Engineer: The target is an RNA methyltransferase from Bacteroidota, or possibly one domain of it: MLSKAIIKLVSSLEQKKYRLENNLFVAEGNKIVEEIIKTNFPIKFLITTSEWLSKNSLNKNIEIYEVEESEIKKISFQKTPQSVIAVCNIIENKLDISEIEQNLTLALDNVQDPGNVGTIIRIADWFGIKNILASYSTADIYNPKVIQATMGAFARMKVHYVLLPELLRKLKNDNNLIIYGTTLNGNNIYEQKLESKGIIVMGSEGNGISKPVLEILSEQLLIPNFSNNLQKSESLNVATATAIACSEFRRQQNY

The starting design is a 63-residue minibinder: DYDEFMEFIDEALKKVEEMVAEGLDIDDLDEYIEELKGKGLSEEEAEILENSLYPYFMNLKNN

The predicted pose of the binder on its target:
Amino acid sequence: MLSKAIIKLVSSLEQKKYRLENNLFVAEGNKIVEEIIKTNFPIKFLITTSEWLSKNSLNKNIEIYEVEESEIKKISFQKTPQSVIAVCNIIENKLDISEIEQNLTLALDNVQDPGNVGTIIRIADWFGIKNILASYSTADIYNPKVIQATMGAFARMKVHYVLLPELLRKLKNDNNLIIYGTTLNGNNIYEQKLESKGIIVMGSEGNGISKPVLEILSEQLLIPNFSNNLQKSESLNVATATAIACSEFRRQQNY
Amino acid sequence: DYDEFMEFIDEALKKVEEMVAEGLDIDDLDEYIEELKGKGLSEEEAEILENSLYPYFMNLKNN
């Protein structure tokens, strides 16, 4: 059923180079594809089974390759594939400075693990954050592992890859935004007044916030550690730290 | 070390900006990346470098 050309294209999209060259990415699985359809995220084509098609309503004009489960297994990036693969167009999200000025925004400074990035996107969605700024060294949102870890939340999120120190400096100086960052040397987050808008910077899993970004921070925040056996280099998982920080920001806003 | 590497990445990204402004192409970027890898980067550091510079170059060229 699938041509060699389609198989080659889909397989190539595991690599960032080919995602960029084709302006395409892969999203797999029932829940993720349902979210894509629900949000009208642009789909170039679907690869799925007759059974999946019988259970799901689709908009017209979506190109569909109807195949057997065995063909999906051959091209899937998942260990236990489900019955649907979407090949989607990459969307260009324009950075809207007024939206950043009026709301809470996350910034990711060299967050390299795809699972962490995907989880952070879910956390942002949960806490009503619509924009994420990311350094170019941060894992690509369209990496199949990131897409999978979002469980579909990527379709509601605007992720912007930027020169992070330059943009944060501009937002701080020209737009009067408070730039918060979680650090091991910060002040106890539960003792600080946190605004309903501004930028929350999360750093690298093992190294924290980079020096250029650290120098820009308006406020350094510490998530307190109550362990007596703390090692000097130990830190929370970055996605966990993001959830804790977002929770405290929103708690101060009205629960 | 890490701070030095992140400064190195920032400098490289700024150089890519200059390359695009000068009308240089993907072959020039490939040559630049190989030059930087010759400075003794670990395999992990080289991967981060490539994954940062190539997308930034393409983003600048398309805009």
């Amino acid at each position: 059923m699938l041509s060699k050309a389609i198989i080659k294209l889909v397989s190539s999209l595991e690599q960032k180079k080919y995602r960029l060259e084709n302006n395409l990415f892969v999203a797999e699985g029932n829940k993720i594809v349902e979210e894509i359809i629900k949000t009208n995220f642009p789909i170039k084509f679907l690869i799925t089974t007759s059974e999946w098609l019988s259970k799901n309503s689709l908009n017209k004009n979506i190109e569909i390759y109807e195949v057997e489960e065995s063909e999906i297994k051959k091209i899937s990036f998942q260990k236990t594939p489900q019955s649907v693969i979407a090949v989607c167009n990459i969307i260009e999200n324009k950075l809207d400075i007024s939206e950043i000025e009026q709301n809470l925004t996350l910034a990711l400074d060299n967050v390299q693990d795809p699972g962490n990035v995907g989880t952070i996107i879910r956390i942002a969605d949960w806490f009503g954050i619509k924009n994420i700024l990311a350094s170019y060294s941060t894992a690509d949102i369209y990496n199949p592992k990131v897409i999978q870890a979002t469980m579909g939340a990527f379709a509601r999120m605007k992720v912007h890859y930027v020169l992070l120190p330059e943009l944060l400096r501009k937002l701080k100086n020209d737009n009067n935004l408070i730039i918060y960052g979680t650090t091991l040397n910060g002040n106890n987050i539960y003792e600080q007044k946190l605004e309903s808008k501004g930028i929350i910077v999360m750093g690298s899993e093992g190294n924290g916030i980079s020096k250029p970004v650290l120098e820009i921070l308006s406020e350094q925040l510490l998530i307190p550690n109550f362990s007596n056996n703390l090692q000097k280099s130990e830190s929370l998982n970055v996605a966990t730290a993001t959830a804790i920080a977002c929770s405290e920001f929103r708690r101060q806003q009205n629960y | 070390d890490y701070d030095e590497f992140m400064e190195f990445i920032d400098e490289a990204l700024k150089k890519v900006e200059e390359m695009v402004a000068e009308g240089l192409d993907i072959d020039d970027l490939d040559e630049y990346i190989e030059e930087l890898k010759g400075k003794g980067l670990s395999e992990e550091e080289a991967e981060i470098l490539e994954n940062s510079l190539y997308p930034y170059f393409m983003n600048l060229k398309n805009n």

What is the site like?

Analyst: On the target, a helical stretch presents Lys16, Lys17, Leu20 and Glu21. Tyr161 lies on a strand, with Tyr136, Ser137, Asp140 and Leu163 in loops. The site also includes the loop residues Asn110, Gln112, Ser204, Asn207, Gly208 and Ser210, and the helical Lys211. All structures and binding effects discussed here are predicted by computation, not measured in a laboratory.

Engineer: What does K14R do in the binder's first helix?

Analyst: It scores about level with the starting design, which remains the parent sequence, meaning the best design so far. Arginine keeps the positive charge and spreads it over a broader group. Neither version has a reliable placement on the target, so no contact can be assigned.

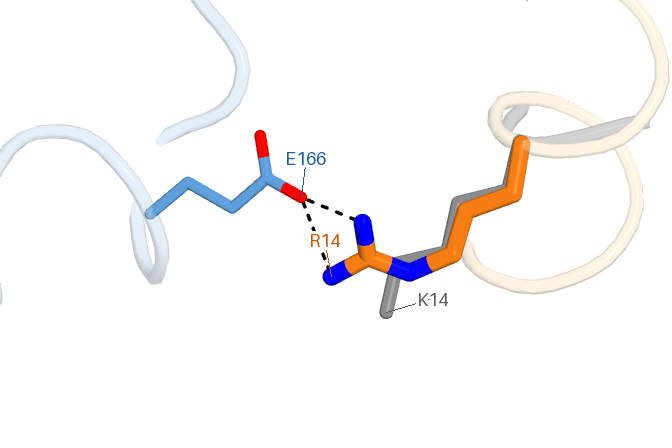
K14R is shown with target Glu166, with the old side chain in gray, the new one in orange and the target in blue. The close-ups each come from a single predicted structure, whose polar contacts are dashed; the discussion ignores those that don't recur across predictions.

Engineer: And Y2L+K14A, both in the first helix?

Analyst: This mutant scores below the parent sequence. It trades an aromatic ring and its hydroxyl for a branched hydrocarbon, and a long charged side chain for a methyl group. The binding arrangement is uncertain before and after, so contacts don't explain the drop.

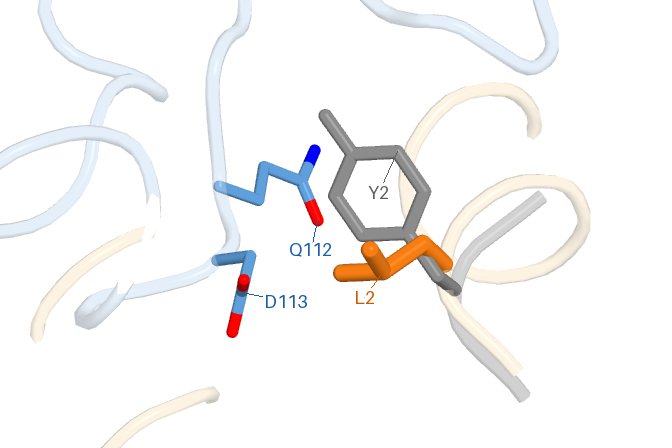
Y2L is shown with target Gln112 and Asp113, with the old binder laid onto the new pose.

Engineer: What about Y2L+E7D, in the same helix?

Analyst: That pair also scores below the parent sequence. Aspartate keeps the negative charge of binder Glu7 on a shorter side chain. The shared Y2L is a possible cause, but it has a companion mutation each time, and there is no dependable interface to inspect.

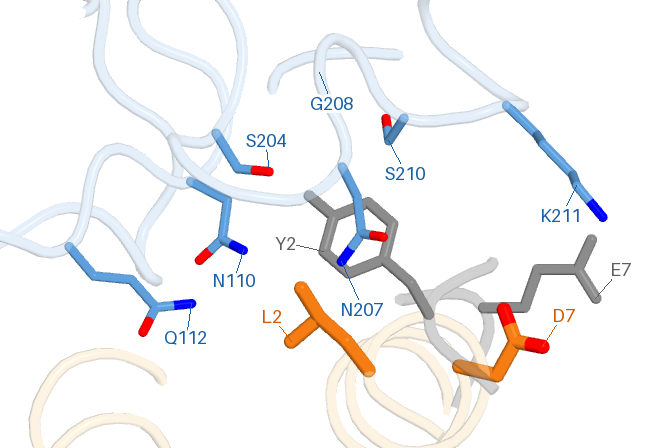
Y2L+E7D is shown with target residues including Asn110, Gln112, Asn207 and Lys211.

Engineer: How does M6S+P55W fare, in the first and third helices?

Analyst: It comes out about even with the parent sequence. Binder position 6 becomes small and polar, while position 55 exchanges proline for a bulky aromatic residue. The docking stays unresolved, and the two effects could be small or could cancel.

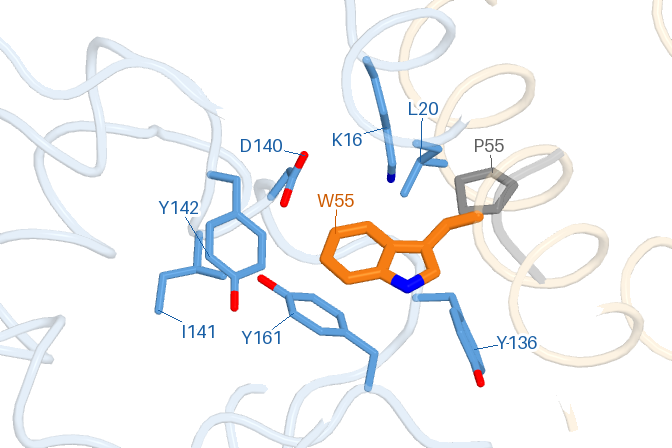
P55W is shown with target residues including Lys16, Leu20, Tyr136 and Tyr161.

Engineer: What happens with D3L, near the start of the first helix?

Analyst: The mutant scores below the parent sequence. Aspartate often stabilizes the beginning of a helix, and leucine gives up that negative charge. This is only a possible reason, since neither design is placed with any certainty.

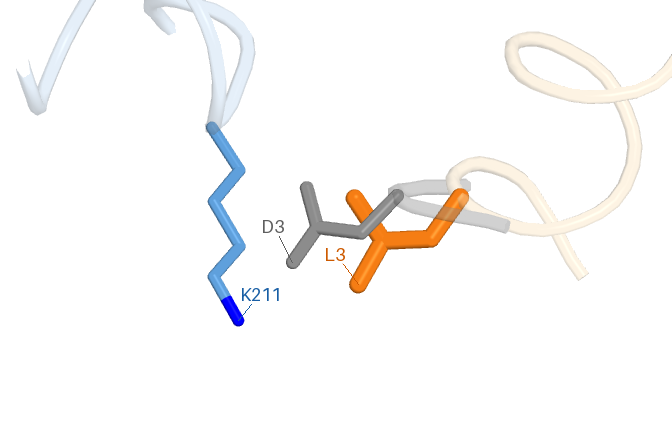
D3L is shown with target Lys211.

Engineer: And E44N+S52F, in the third helix?

Analyst: Together they score below the parent sequence. One removes a negative charge, and the other replaces a small hydroxyl-bearing side chain with a large ring. With no trustworthy model of either complex, the cause stays open.

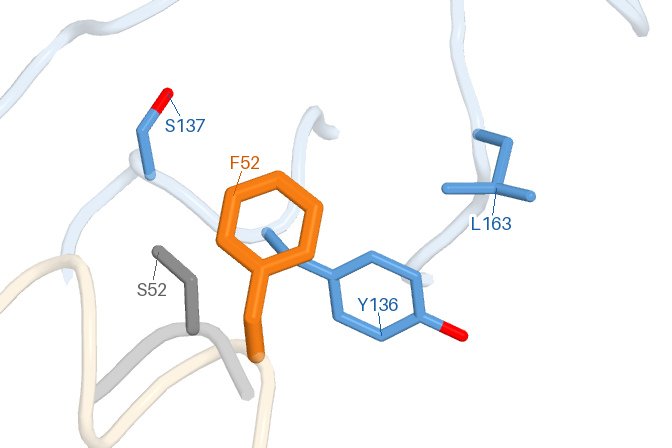
S52F is shown with target Tyr136, Ser137 and Leu163.

Engineer: What does Y2L do alone?

Analyst: It scores below the parent sequence, so it may account for the losses in both earlier pairs that contain it. The placement is still uncertain, but hydrophobic bulk alone apparently cannot stand in for binder Tyr2.

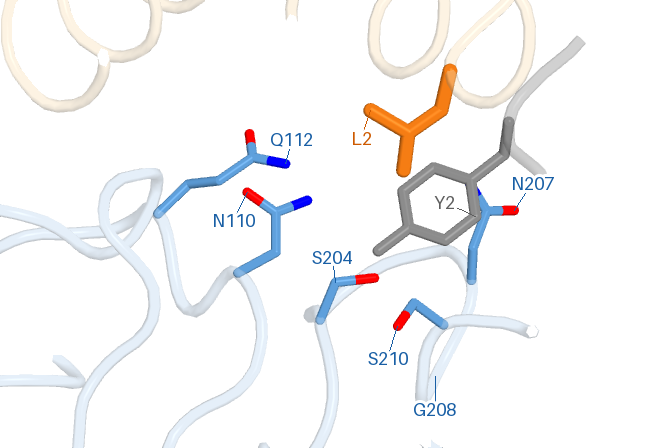
Y2L is shown with target residues including Asn110, Ser204, Asn207 and Ser210.

Engineer: How about M58F+N59D, toward the end of the third helix?

Analyst: This mutant scores above the parent sequence and takes its place, so both mutations carry forward. Where there was no reliable arrangement, the binder now adopts a well-defined one. Its Phe58 rests against target Leu20 and Glu21, and its Asp59 hydrogen bonds to target Tyr136.

A rigid ring suits a leucine and the carbon stem of a glutamate, and a carboxylate is a good acceptor for a tyrosine hydroxyl. Either could help, and this mutant cannot divide the credit.

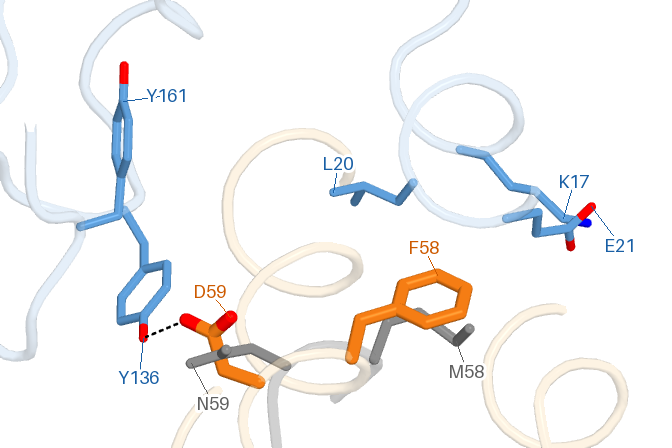
M58F+N59D is shown with target Lys17, Leu20, Glu21, Tyr136 and Tyr161.

Engineer: On that background, what does Y2D+N51W do, in the first and third helices?

Analyst: It scores far below the parent sequence. In the parent, binder Tyr2 hydrogen bonds to target Asn110 and lies against Ser204, Asn207 and Ser210. Binder Asn51 sits against target Lys16 and makes a backbone hydrogen bond with it. The mutant no longer docks convincingly. Aspartate lacks tyrosine's reach and flat surface, and tryptophan may crowd Lys16, but their shares of the loss are unknown.

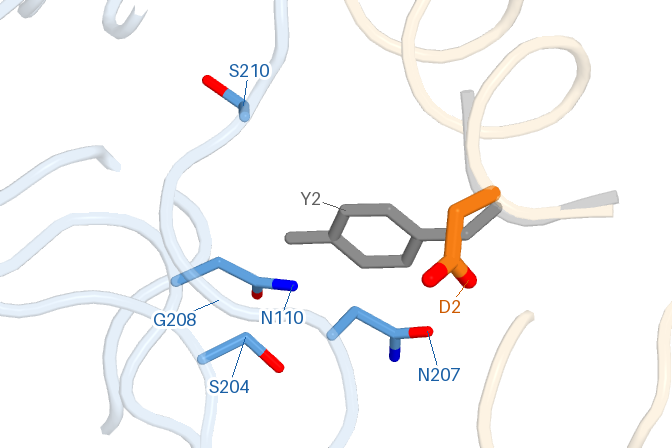
Y2D is shown with target Asn110, Ser204, Asn207, Gly208 and Ser210, with the mutant laid onto the earlier design's pose.

Engineer: And Y2H by itself?

Analyst: Histidine scores below the parent sequence. The defined arrangement, with binder Tyr2 against the target's polar loops, gives way to an uncertain one. Histidine is aromatic and can hydrogen bond, but it is shorter. Since leucine also falls short, the position probably needs tyrosine's combination of a broad ring and a hydroxyl that reaches target Asn110.

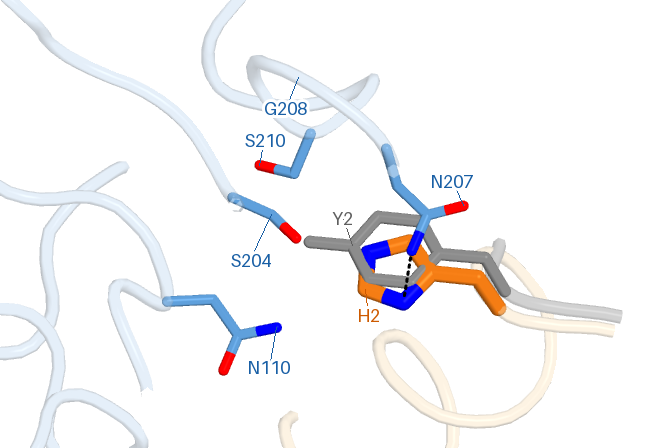
Y2H is shown with target Asn110, Ser204, Asn207, Gly208 and Ser210.

Engineer: What about D3E, next door?

Analyst: There is essentially no change, and the parent sequence stays. Binder Asp3 only grazes target Lys211, and the longer glutamate does the same. Given the earlier drop with leucine, charge or polarity may matter more than length here, though that comparison comes from the starting design.

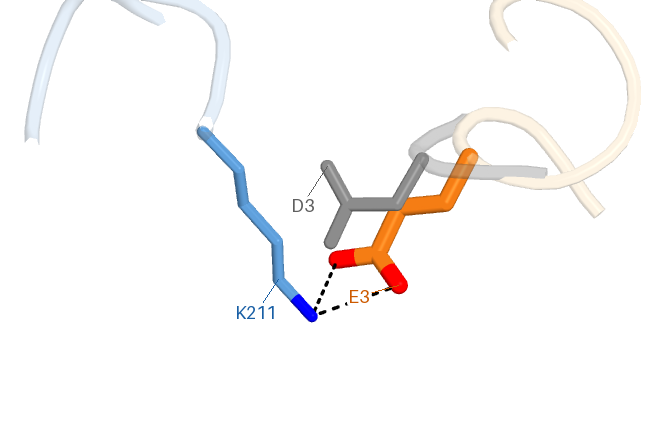
D3E is shown with target Lys211.

Engineer: How does E17H+Y54D do, in the first and third helices?

Analyst: It falls far below the parent sequence. Beforehand, binder Glu17 just brushes target Leu163, while binder Tyr54 lies against target Lys17. Afterward, the binder has no dependable placement. A ring can cover a lysine's hydrocarbon stem in a way aspartate cannot, despite its complementary charge. That makes Y54D a plausible cause, but E17H cannot be excluded.

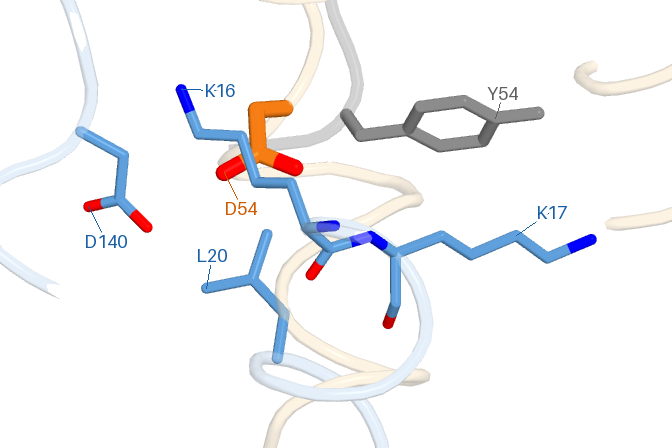
Y54D is shown with target Lys16, Lys17, Leu20 and Asp140, with the mutant laid onto the earlier design's pose.

Engineer: What does F58N do in the third helix?

Analyst: It scores on a par with the parent sequence, so Phe58 is retained. Asparagine gives up the ring's contact with target Leu20 and Glu21 and finds no consistent partner. Target Lys17 also loses its packing with binder Ile26 and Tyr54 and its salt bridge with binder Asp30. Meanwhile, binder Met6 gains contact with target Ser210, and binder Leu13 with target Leu163.

Those gains may offset the losses. Phe58 therefore looks replaceable, which hints that Asp59 matters in the earlier pair without proving it. It also suggests that lost Tyr54 packing is not the whole explanation for E17H+Y54D.

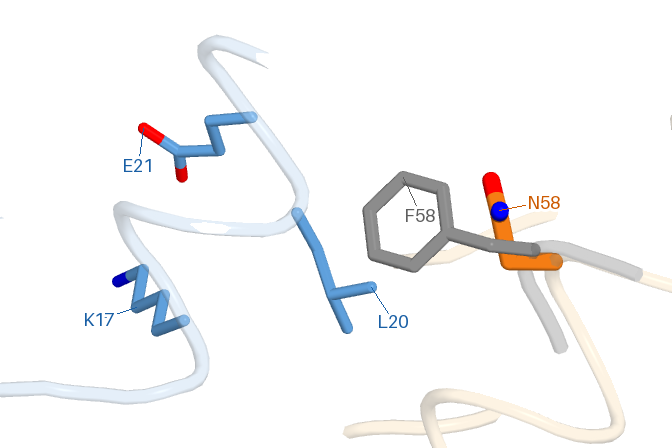
F58N is shown with target Lys17, Leu20 and Glu21.

Engineer: And E17F, in the first helix?

Analyst: The mutant scores about the same as the parent sequence and is not carried forward. Binder Glu17 has only a glancing contact with target Leu163, and phenylalanine makes no lasting contact at all. A nearby leucine does not guarantee that an added ring will pack against it.

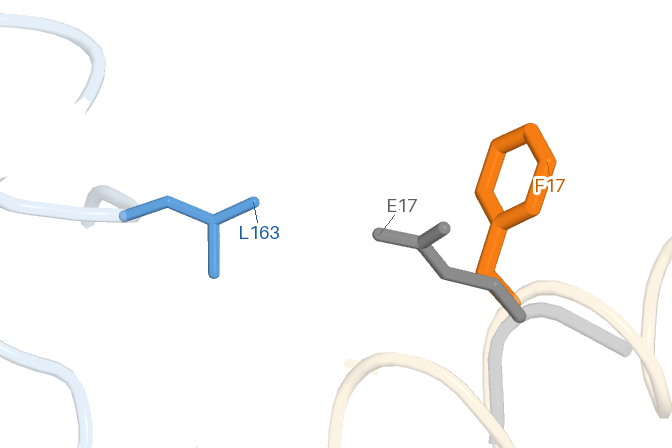
E17F is shown with target Leu163.

Engineer: What happens with P55Q, in the third helix?

Analyst: It scores far above the parent sequence and becomes the new parent. Binder Pro55 sits against target Lys16, Leu20 and Tyr136. Glutamine keeps the contacts with Lys16 and Tyr136, exchanges Leu20 for Tyr161, and adds a hydrogen bond to Lys16. Nearby, binder Ser52 gains a hydrogen bond to the backbone of target Tyr136.

Glutamine's slender stem can pack while its amide bonds, which seems to suit this mix of lysine and aromatic rings. Removing proline may also regularize the helix. Tryptophan removes it too, with no gain, although that mutant includes M6S and is built on the starting design.

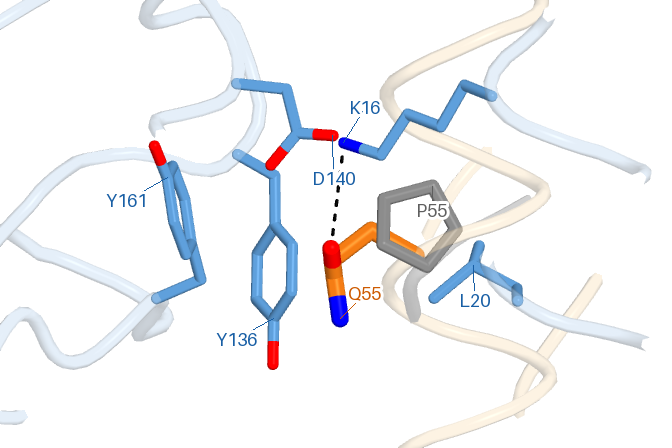
P55Q is shown with target Lys16, Leu20, Tyr136, Asp140 and Tyr161.

Engineer: How about S52M+Y54F, in the same helix?

Analyst: That pair scores far below the parent sequence. Binder Met52 still touches target Tyr136 and also reaches Ser137, but serine's hydrogen bond to the Tyr136 backbone is gone. Binder Phe54 lies against target Lys17 as tyrosine does. Elsewhere, binder Met6 loses contact with target Asn110, and binder Gln55 with target Tyr161.

The larger methionine, which has no hydroxyl, may disturb how the helix seats. That would fit the earlier drop with E44N+S52F, but neither mutant isolates position 52.

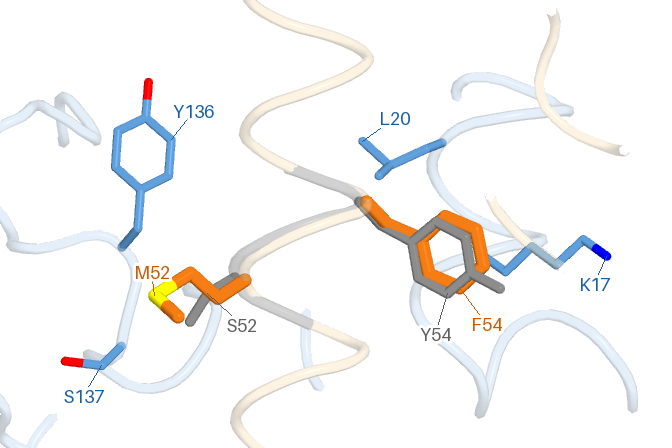
S52M+Y54F is shown with target Lys17, Leu20, Tyr136 and Ser137.

Engineer: Which design is best overall?

Analyst: The one carrying P55Q+M58F+N59D, which scores far above the starting design and has a confidently predicted interface. Its sequence is: DYDEFMEFIDEALKKVEEMVAEGLDIDDLDEYIEELKGKGLSEEEAEILENSLYQYFFDLKNN

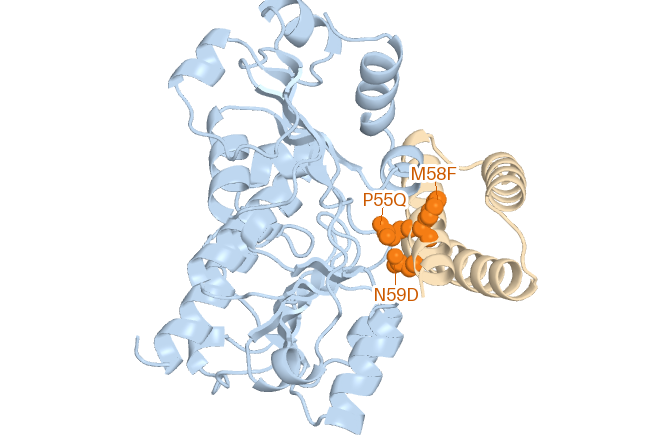
The whole final complex is shown with the target in pale blue, the binder in pale orange and the side chains of P55Q+M58F+N59D as orange spheres.

Engineer: What does this target want from a binder?

Analyst: The predictions favor a third helix that combines packing with well-placed hydrogen bonds around target Lys16 and Tyr136. Glutamine at binder position 55 has the clearest support. Small, hydroxyl-bearing Ser52, the acceptor Asp59, compact Asn51 and aromatic Tyr54 also appear favored, though their evidence comes from paired mutations. In the first helix, the predictions favor tyrosine at position 2, bonding to target Asn110 and resting on Asn207.

Other modelled contacts complete the interface, without being tested individually. Binder Ile26 and Asp30 engage target Lys17, and binder Leu13 and Tyr56 meet target Tyr136. Binder Ile48 lies against target Gln112 and Ser137, and binder Met6 against target Asn110. There is some freedom at binder position 58, which accepts phenylalanine or asparagine, at position 3, which accepts either acid, and at position 17, which accepts glutamate or phenylalanine.

The predictions argue against replacing Tyr2 with a shorter side chain or putting leucine at position 3. With less certainty about the individual causes, they also disfavor bulky residues at positions 51 and 52 and aspartate at position 54.